Refining a nanobody against an anti-sigma factor antagonist

The target is an anti-sigma factor antagonist from Planctomycetota.

Target sequence: MGSLTLTTRTEGNAVILTASGDVDLSGSPLLRQELKKHAGKKIVVDLSAVPYMDSSGLATLVEAMQTSRKGGGQLFLCALGDRVRSIFSIAKLESVFKIVPSVEAALAG

Starting nanobody, numbered sequentially along its chain: QVQLQESGGGLVQAGGSLRLSCAASGSDISDNLMTWYRQAPGKQREWVATMTAGGFTLYASSVEGRFTLSRDNAKNTVYLQMNSLKPEDTAVYYCNLMRGTPFYWGQGTQVTVSS

The predicted pose of the binder on its target:
């Protein structure tokens, strides 16, 4: 699959980042940069079009979670495919993140 | 080729402290996701704390404020400083390195906290 692409939109007080492509060593810097721009806000990361994630992607999300915990923001992850969800489960990080089924669910929280 | 060696475990009274070490070879800790897990008898392995390549740290709520991750890149070693230990912290502690998708595990070090 090709390079990661992101689109960003605002809904109310939330920033929706929609990712398409792999969140790996090459794609993670783009995601990190976008998450940093919105530190302190409610961020929803839509992973529905992300077929693959590795340790670089996990690290990026861990960093965003630490920033959220320290800075009063919120981080939601939504629409994880089975392969990506499996990486979170193996790492025992599934309960560490706010993982919900959809953007709509994240906005209601 | 990646190898991890934990050390520093032992028997300690409640309220005491231990520092665990995880020495790595075959990959630089500063390039990887470094995690401590623990497993108490009869329980599933649980996540304790993670340090990213960039030095960001995240802790399980059960240990936040009591445990601190640090690293020494010159020694290629990650440390877990464990303070205010409780009997509930008794477990085998495992160091883990994740590079890409493979996980690399140490053999574990036993921590026993007596009341």
């Amino acid at each position: 699959m090709g390079s990661l692409t992101l689109t960003t939109r605002t809904e109310g007080n939330a920033v929706i980042l929609t990712a398409s492509g792999d969140v790996d060593l090459s794609g993670s810097p783009l995601l990190r940069q976008e998450l940093k721009k919105h530190a302190g806000k409610k961020i929803v990361v839509d992973l529905s079009a992300v077929p693959y994630m590795d340790s670089s992607g996990l690290a990026t999300l861990v960093e965003a979670m630490q920033t959220s915990r320290k800075g009063g923001g919120q981080l939601f992850l939504c629409a994880l495919g089975d392969r990506v969800r499996s990486i979170f489960s193996i790492a025992k990080l599934e309960s560490v993140f706010k993982i919900v089924p959809s953007v709509e669910a994240a906005l209601a929280g | 080729q990646v190898q991890l060696q934990e050390s520093g475990g032992g028997l300690v009274q409640a309220g005491g402290s231990l520092r665990l070490s995880c020495a790595a070879s075959g990959s630089d800790i500063s390039d990887n996701l470094m995690t401590w897990y623990r497993q108490a008898p009869g329980k599933q392995r649980e996540w304790v704390a993670t340090m990213t390549a960039g030095g960001f740290t995240l802790y399980a709520s059960s240990v936040e404020g009591r445990f601190t991750l640090s690293r020494d890149n010159a020694k290629n070693t990650v440390y877990l400083q464990m303070n205010s230990l409780k009997p509930e912290d008794t477990a085998v502690y495992y160091c883990n390195l994740m590079r890409g998708t493979p996980f690399y595990w140490g053999q574990g070090t036993q921590v026993t906290v007596s009341s």

All structures and outcomes here are computed, not measured, and real binding may differ.

What happens with arginine in place of the nanobody's Phe103, a CDR3 residue that rests against the target's Ile90 and Ala91?

Prediction: This replacement is very harmful. Arginine keeps Ile90 but loses Ala91, and the nanobody's Thr101 slips off the target's Asp54. A charged group probably suits this nonpolar patch poorly.

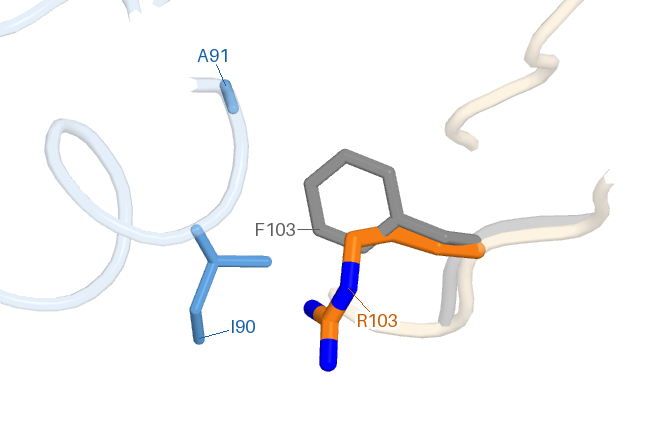
Arginine in place of Phe103 near the target's Ile90 and Ala91, with the old side chain gray, the new one orange and target residues blue. The close-ups each come from a single predicted structure, whose polar contacts are dashed; the text counts only contacts that most of the models share.

In CDR2, Phe56 lies against the target's Glu63 and Gln66. How does methionine fare there?

Prediction: It does great harm. Methionine touches both partners, though the nanobody's Thr57 loses its side-chain hydrogen bond to Gln66. A flexible chain may cover this helix less well than a flat ring.

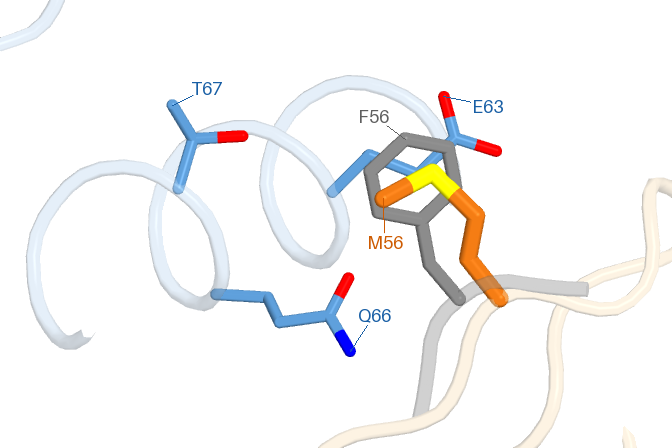
Methionine in place of Phe56, with the target's Glu63, Gln66 and Thr67.

And what of histidine in place of Phe56, beside the same two target residues?

Prediction: The change is harmless but brings no gain, so phenylalanine stays. Both contacts survive, while the nanobody's Thr52 loses a hydrogen bond to Glu63. Alongside methionine, this suggests that a ring matters more here than hydrophobicity.

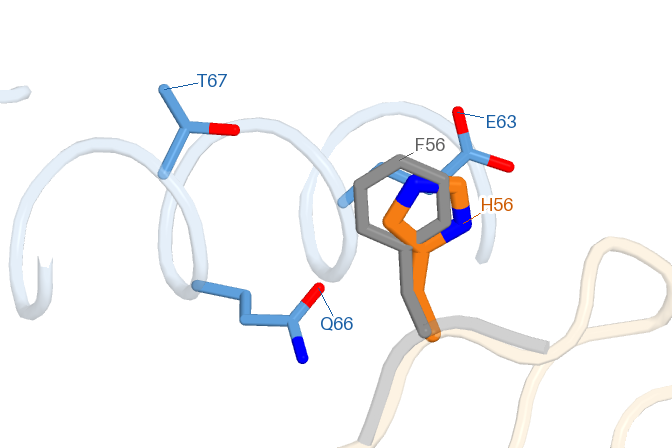
Histidine in place of Phe56, with the target's Glu63, Gln66 and Thr67.

The nanobody's Leu58, in CDR2, nestles among the target's Val62, Met65, Gln66 and Arg69. What does glutamate do in its place?

Prediction: The result is very harmful. Glutamate forms a salt bridge with Arg69, and the nanobody's Thr101 reaches the target's Ile87, but the Val62 contact and Thr57's side-chain bond are lost. The charge pair apparently cannot repay the lost nonpolar packing.

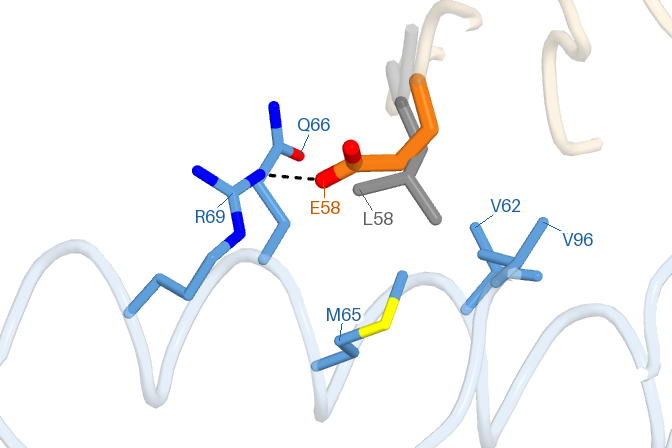
Glutamate in place of Leu58, with the target's Val62, Met65, Gln66, Arg69 and Val96.

Ala53 in CDR2 has no lasting contact with the target. What follows from proline in its place?

Prediction: Proline is helpful, and this design becomes the running best. It only grazes the target's Ala59, and Thr57's side-chain bond disappears, so contacts hardly explain the gain. Proline may stiffen the loop in a useful shape.

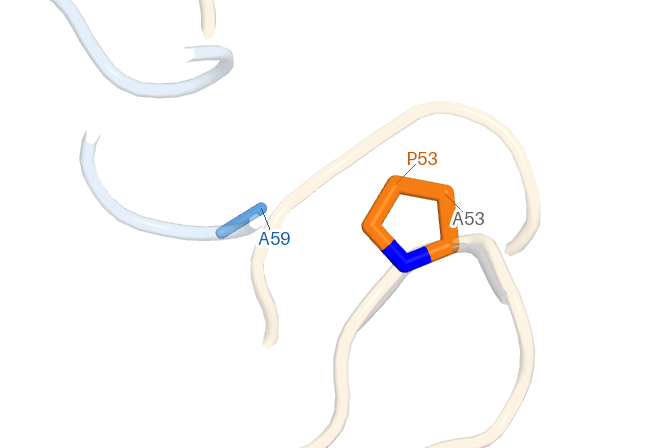
Proline in place of Ala53, with the target's Ala59.

Next door, Gly54 just brushes the target's Glu63. How does arginine in its place compare with the running best?

Prediction: It is helpful and is carried forward with Pro53. Arginine lies against the target's Arg32 and Glu63, forming a salt bridge with the latter, and Thr57's bond returns. The added contact seems to outweigh the nearby like charges of the target's Arg32 and Lys36.

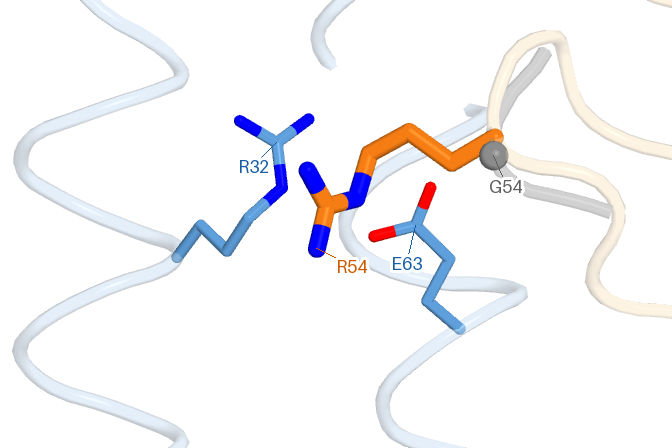
Arginine in place of Gly54, with the target's Arg32 and Glu63.

What about alanine in place of Asp31, a CDR1 residue with no consistent target partner?

Prediction: The effect is neutral, and Asp31 stays. Alanine finds no partner either, so the charge here probably matters little.

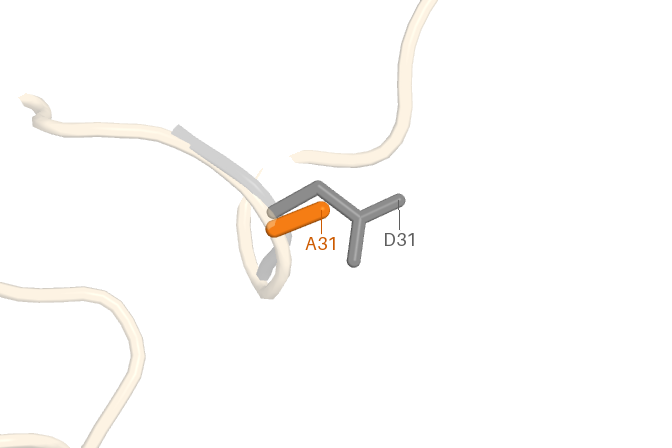
Alanine in place of Asp31, with no target residue near enough to draw.

Return to the nanobody's Leu58, set against the target's Val62, Met65, Gln66 and Arg69. What if it becomes tyrosine?

Prediction: Tyrosine proves very harmful. It reaches the target's Val96 but gives up Val62 and Gln66. Hydrogen bonds from the nanobody's Thr57 side chain and Tyr59 backbone also break. The ring is probably too bulky and, like glutamate, misses leucine's fit against Val62.

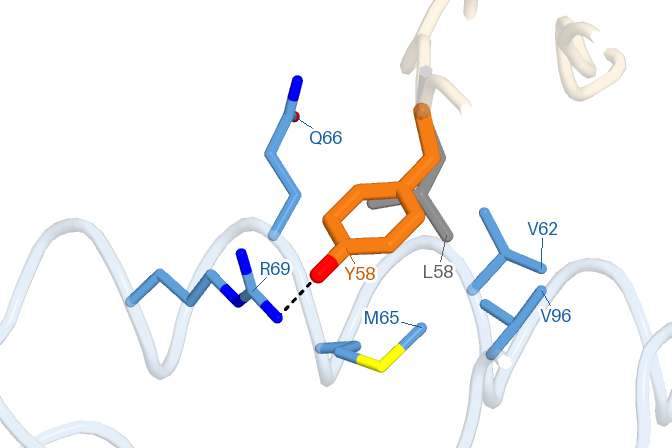
Tyrosine in place of Leu58, with the target's Val62, Met65, Gln66, Arg69 and Val96.

Gly100 in CDR3 hydrogen-bonds through its backbone to the target's Ser55. What comes of threonine in its place?

Prediction: This is harmful. Threonine touches the target's Asp54 and the nanobody's Met98 gains Ile87, but the Ser55 bonds vanish and neighboring Thr101 leaves the target's Tyr52 and Asp54. Having no side chain likely lets glycine bring the backbone close.

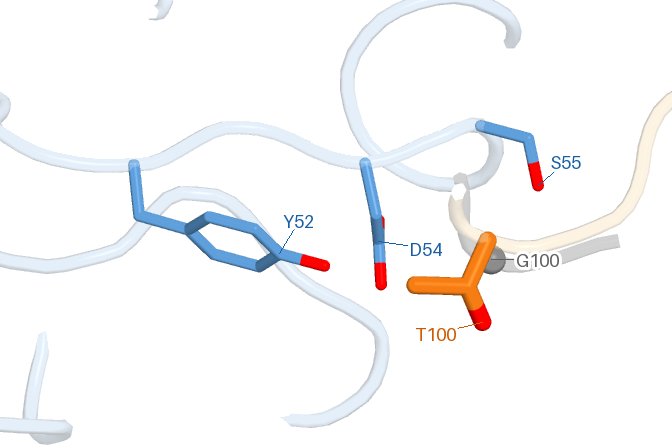
Threonine in place of Gly100, with the target's Tyr52, Asp54 and Ser55.

Asp28 in CDR1 makes no regular contact with the target. What does proline do there?

Prediction: It is harmless, without benefit, and is not kept. Proline also stays clear of the target, so any stiffening here seems unimportant.

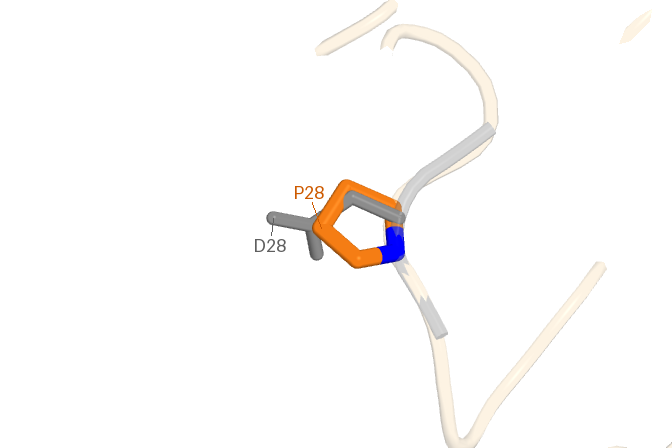
Proline in place of Asp28, with no target residue near enough to draw.

How does the design respond to tryptophan in place of Phe103, over the target's Ile90 and Ala91?

Prediction: The replacement is harmful. Both contacts remain, but the nanobody's Thr101 loses the target's Asp54, as it does with arginine. Either longer side chain may nudge CDR3 out of position.

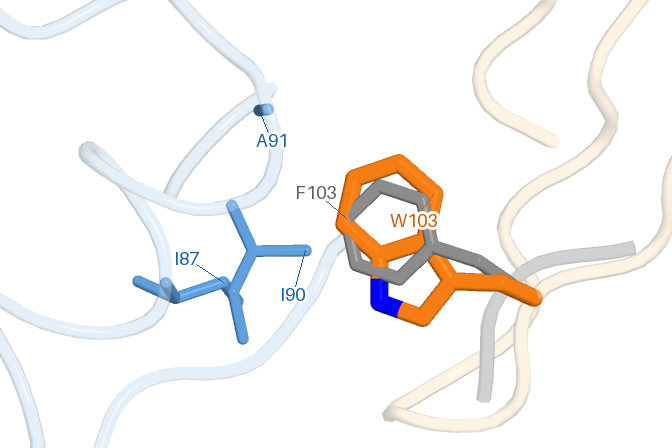
Tryptophan in place of Phe103, with the target's Ile87, Ile90 and Ala91.

Pro102 in CDR3 has no stable hold on the target. What does threonine in its place bring?

Prediction: Threonine is helpful and joins Pro53 and Arg54 in the running best. It has no stable target contact either, and Thr57's side-chain bond drops out, so the contacts leave this gain unexplained. A freer backbone may help CDR3 settle.

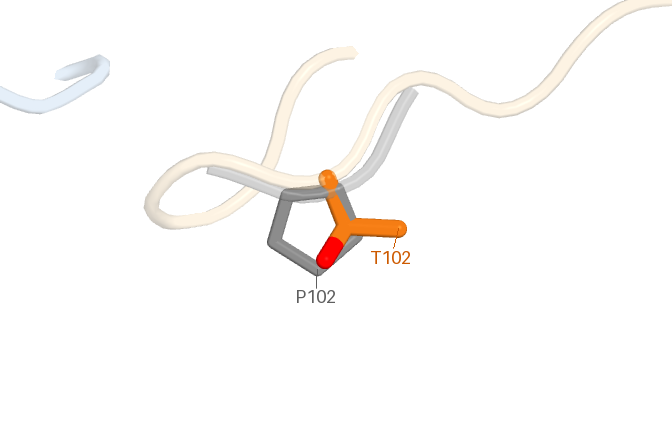
Threonine in place of Pro102, with no target residue near enough to draw.

The nanobody's Thr52, in CDR2, touches the target's Ala59, Val62 and Glu63 and hydrogen-bonds to that glutamate. What if aspartate takes its place?

Prediction: The round turns out harmful, although Thr57's bond reappears. Aspartate keeps only Ala59 and sets a negative charge beside Glu63. Repulsion and lost packing probably both contribute.

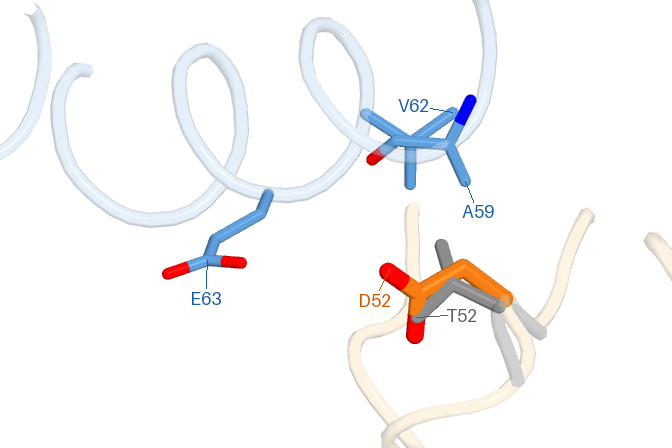
Aspartate in place of Thr52, with the target's Ala59, Val62 and Glu63.

In the running best, Thr101 of CDR3 meets the target's Tyr52, Asp54 and Ile87. How does aspartate do there?

Prediction: It makes no real difference and is not adopted. Aspartate touches and hydrogen-bonds to Tyr52 while losing the other two partners, perhaps an even trade.

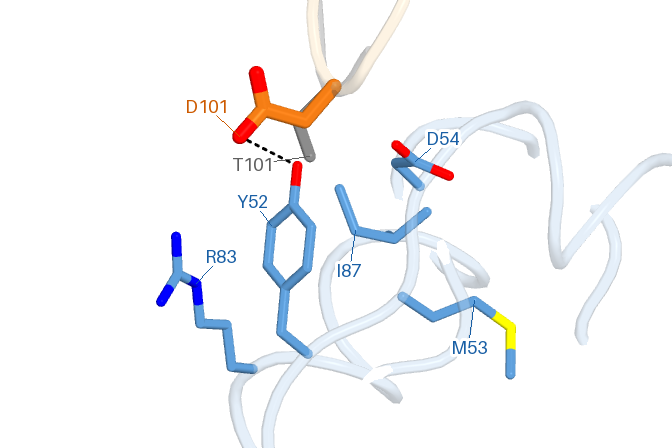
Aspartate in place of Thr101, with the target's Tyr52, Asp54 and Ile87 among the residues drawn.

Thr57 in CDR2 currently bonds to the target's Gln66 through its backbone alone. What follows from isoleucine in its place?

Prediction: The swap is neutral, and threonine remains. Isoleucine makes the same backbone bond, suggesting that the hydroxyl's intermittent bond is dispensable.

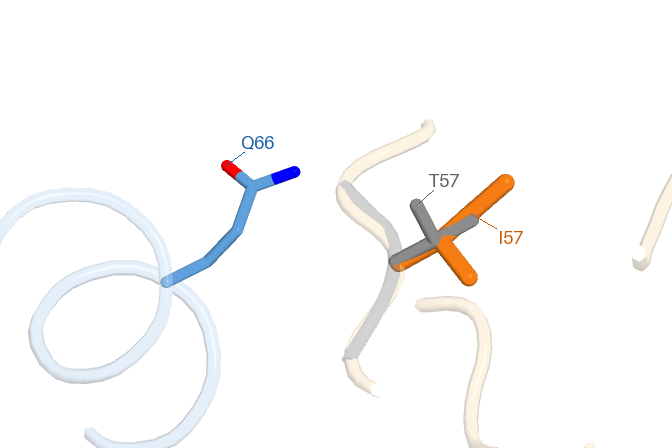
Isoleucine in place of Thr57, with the target's Gln66.

What about isoleucine in place of Thr101, against the target's Tyr52, Asp54 and Ile87?

Prediction: It is harmless, though no improvement, so Thr101 stays. All three contacts persist, and Thr57's side-chain bond returns. Since charged and nonpolar residues both fit, this position appears permissive.

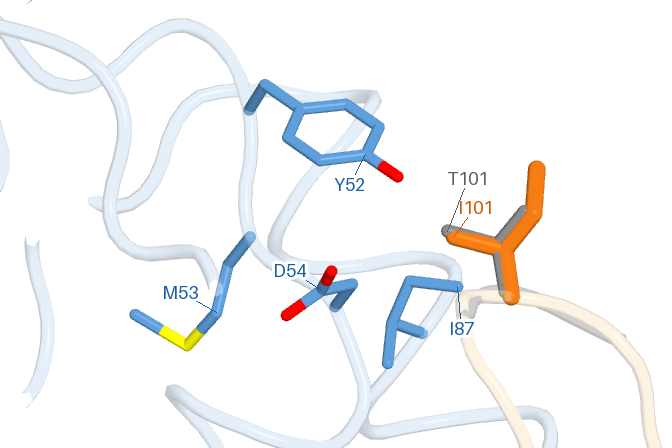
Isoleucine in place of Thr101, with the target's Tyr52, Met53, Asp54 and Ile87.

The nanobody's Arg54 now lies against the target's Arg32 and Glu63, without its earlier salt bridge. What happens with lysine?

Prediction: The outcome is essentially unchanged, and arginine is retained. Lysine touches only Arg32, so the advantage over glycine may come from a long side chain reaching the target more than from pairing with Glu63.

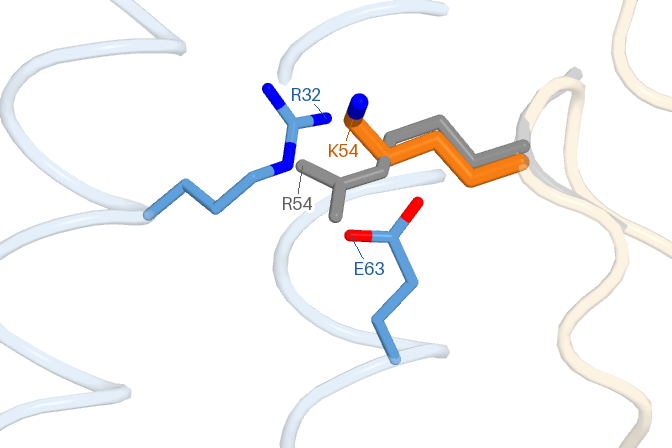
Lysine in place of Arg54, with the target's Arg32 and Glu63.

The best design overall carries Pro53, Arg54 and Thr102. It is predicted to be far better than the starting nanobody, with a confidently modelled interface.

Final sequence: QVQLQESGGGLVQAGGSLRLSCAASGSDISDNLMTWYRQAPGKQREWVATMTPRGFTLYASSVEGRFTLSRDNAKNTVYLQMNSLKPEDTAVYYCNLMRGTTFYWGQGTQVTVSS

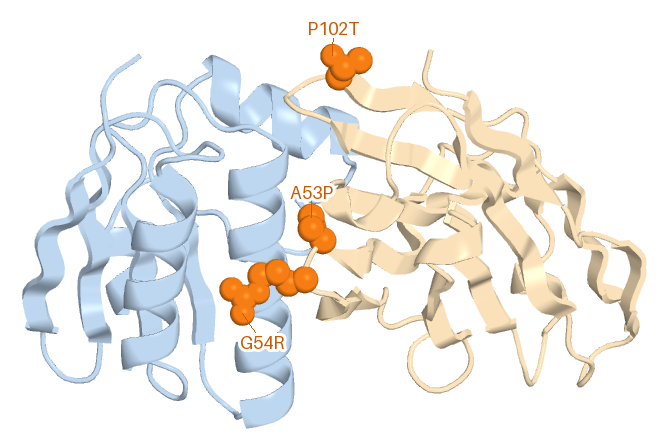
The final complex, with the target pale blue, the nanobody pale orange and the side chains that differ from the start as orange spheres.

What, then, does this target want? In CDR2, the predictions favor leucine at 58 against the target's Val62 and Met65, a ring at 56, threonine at 52 beside the target's Glu63, proline at 53, and arginine or lysine at 54. In CDR3, they favor glycine at 100 for backbone bonds to the target's Ser55, threonine over proline at 102, and phenylalanine at 103 on the target's Ile90 and Ala91. The nanobody's Leu33, Tyr37, Trp47, Tyr59, Glu64 and Met98 also carry the modelled interface, but no replacement tests them.

Nanobody positions 28, 31, 57 and 101 tolerate what is tried. The predictions argue against charge or extra bulk at 58 and 103, methionine at 56, a negative charge at 52, and threonine crowding the backbone contact at 100.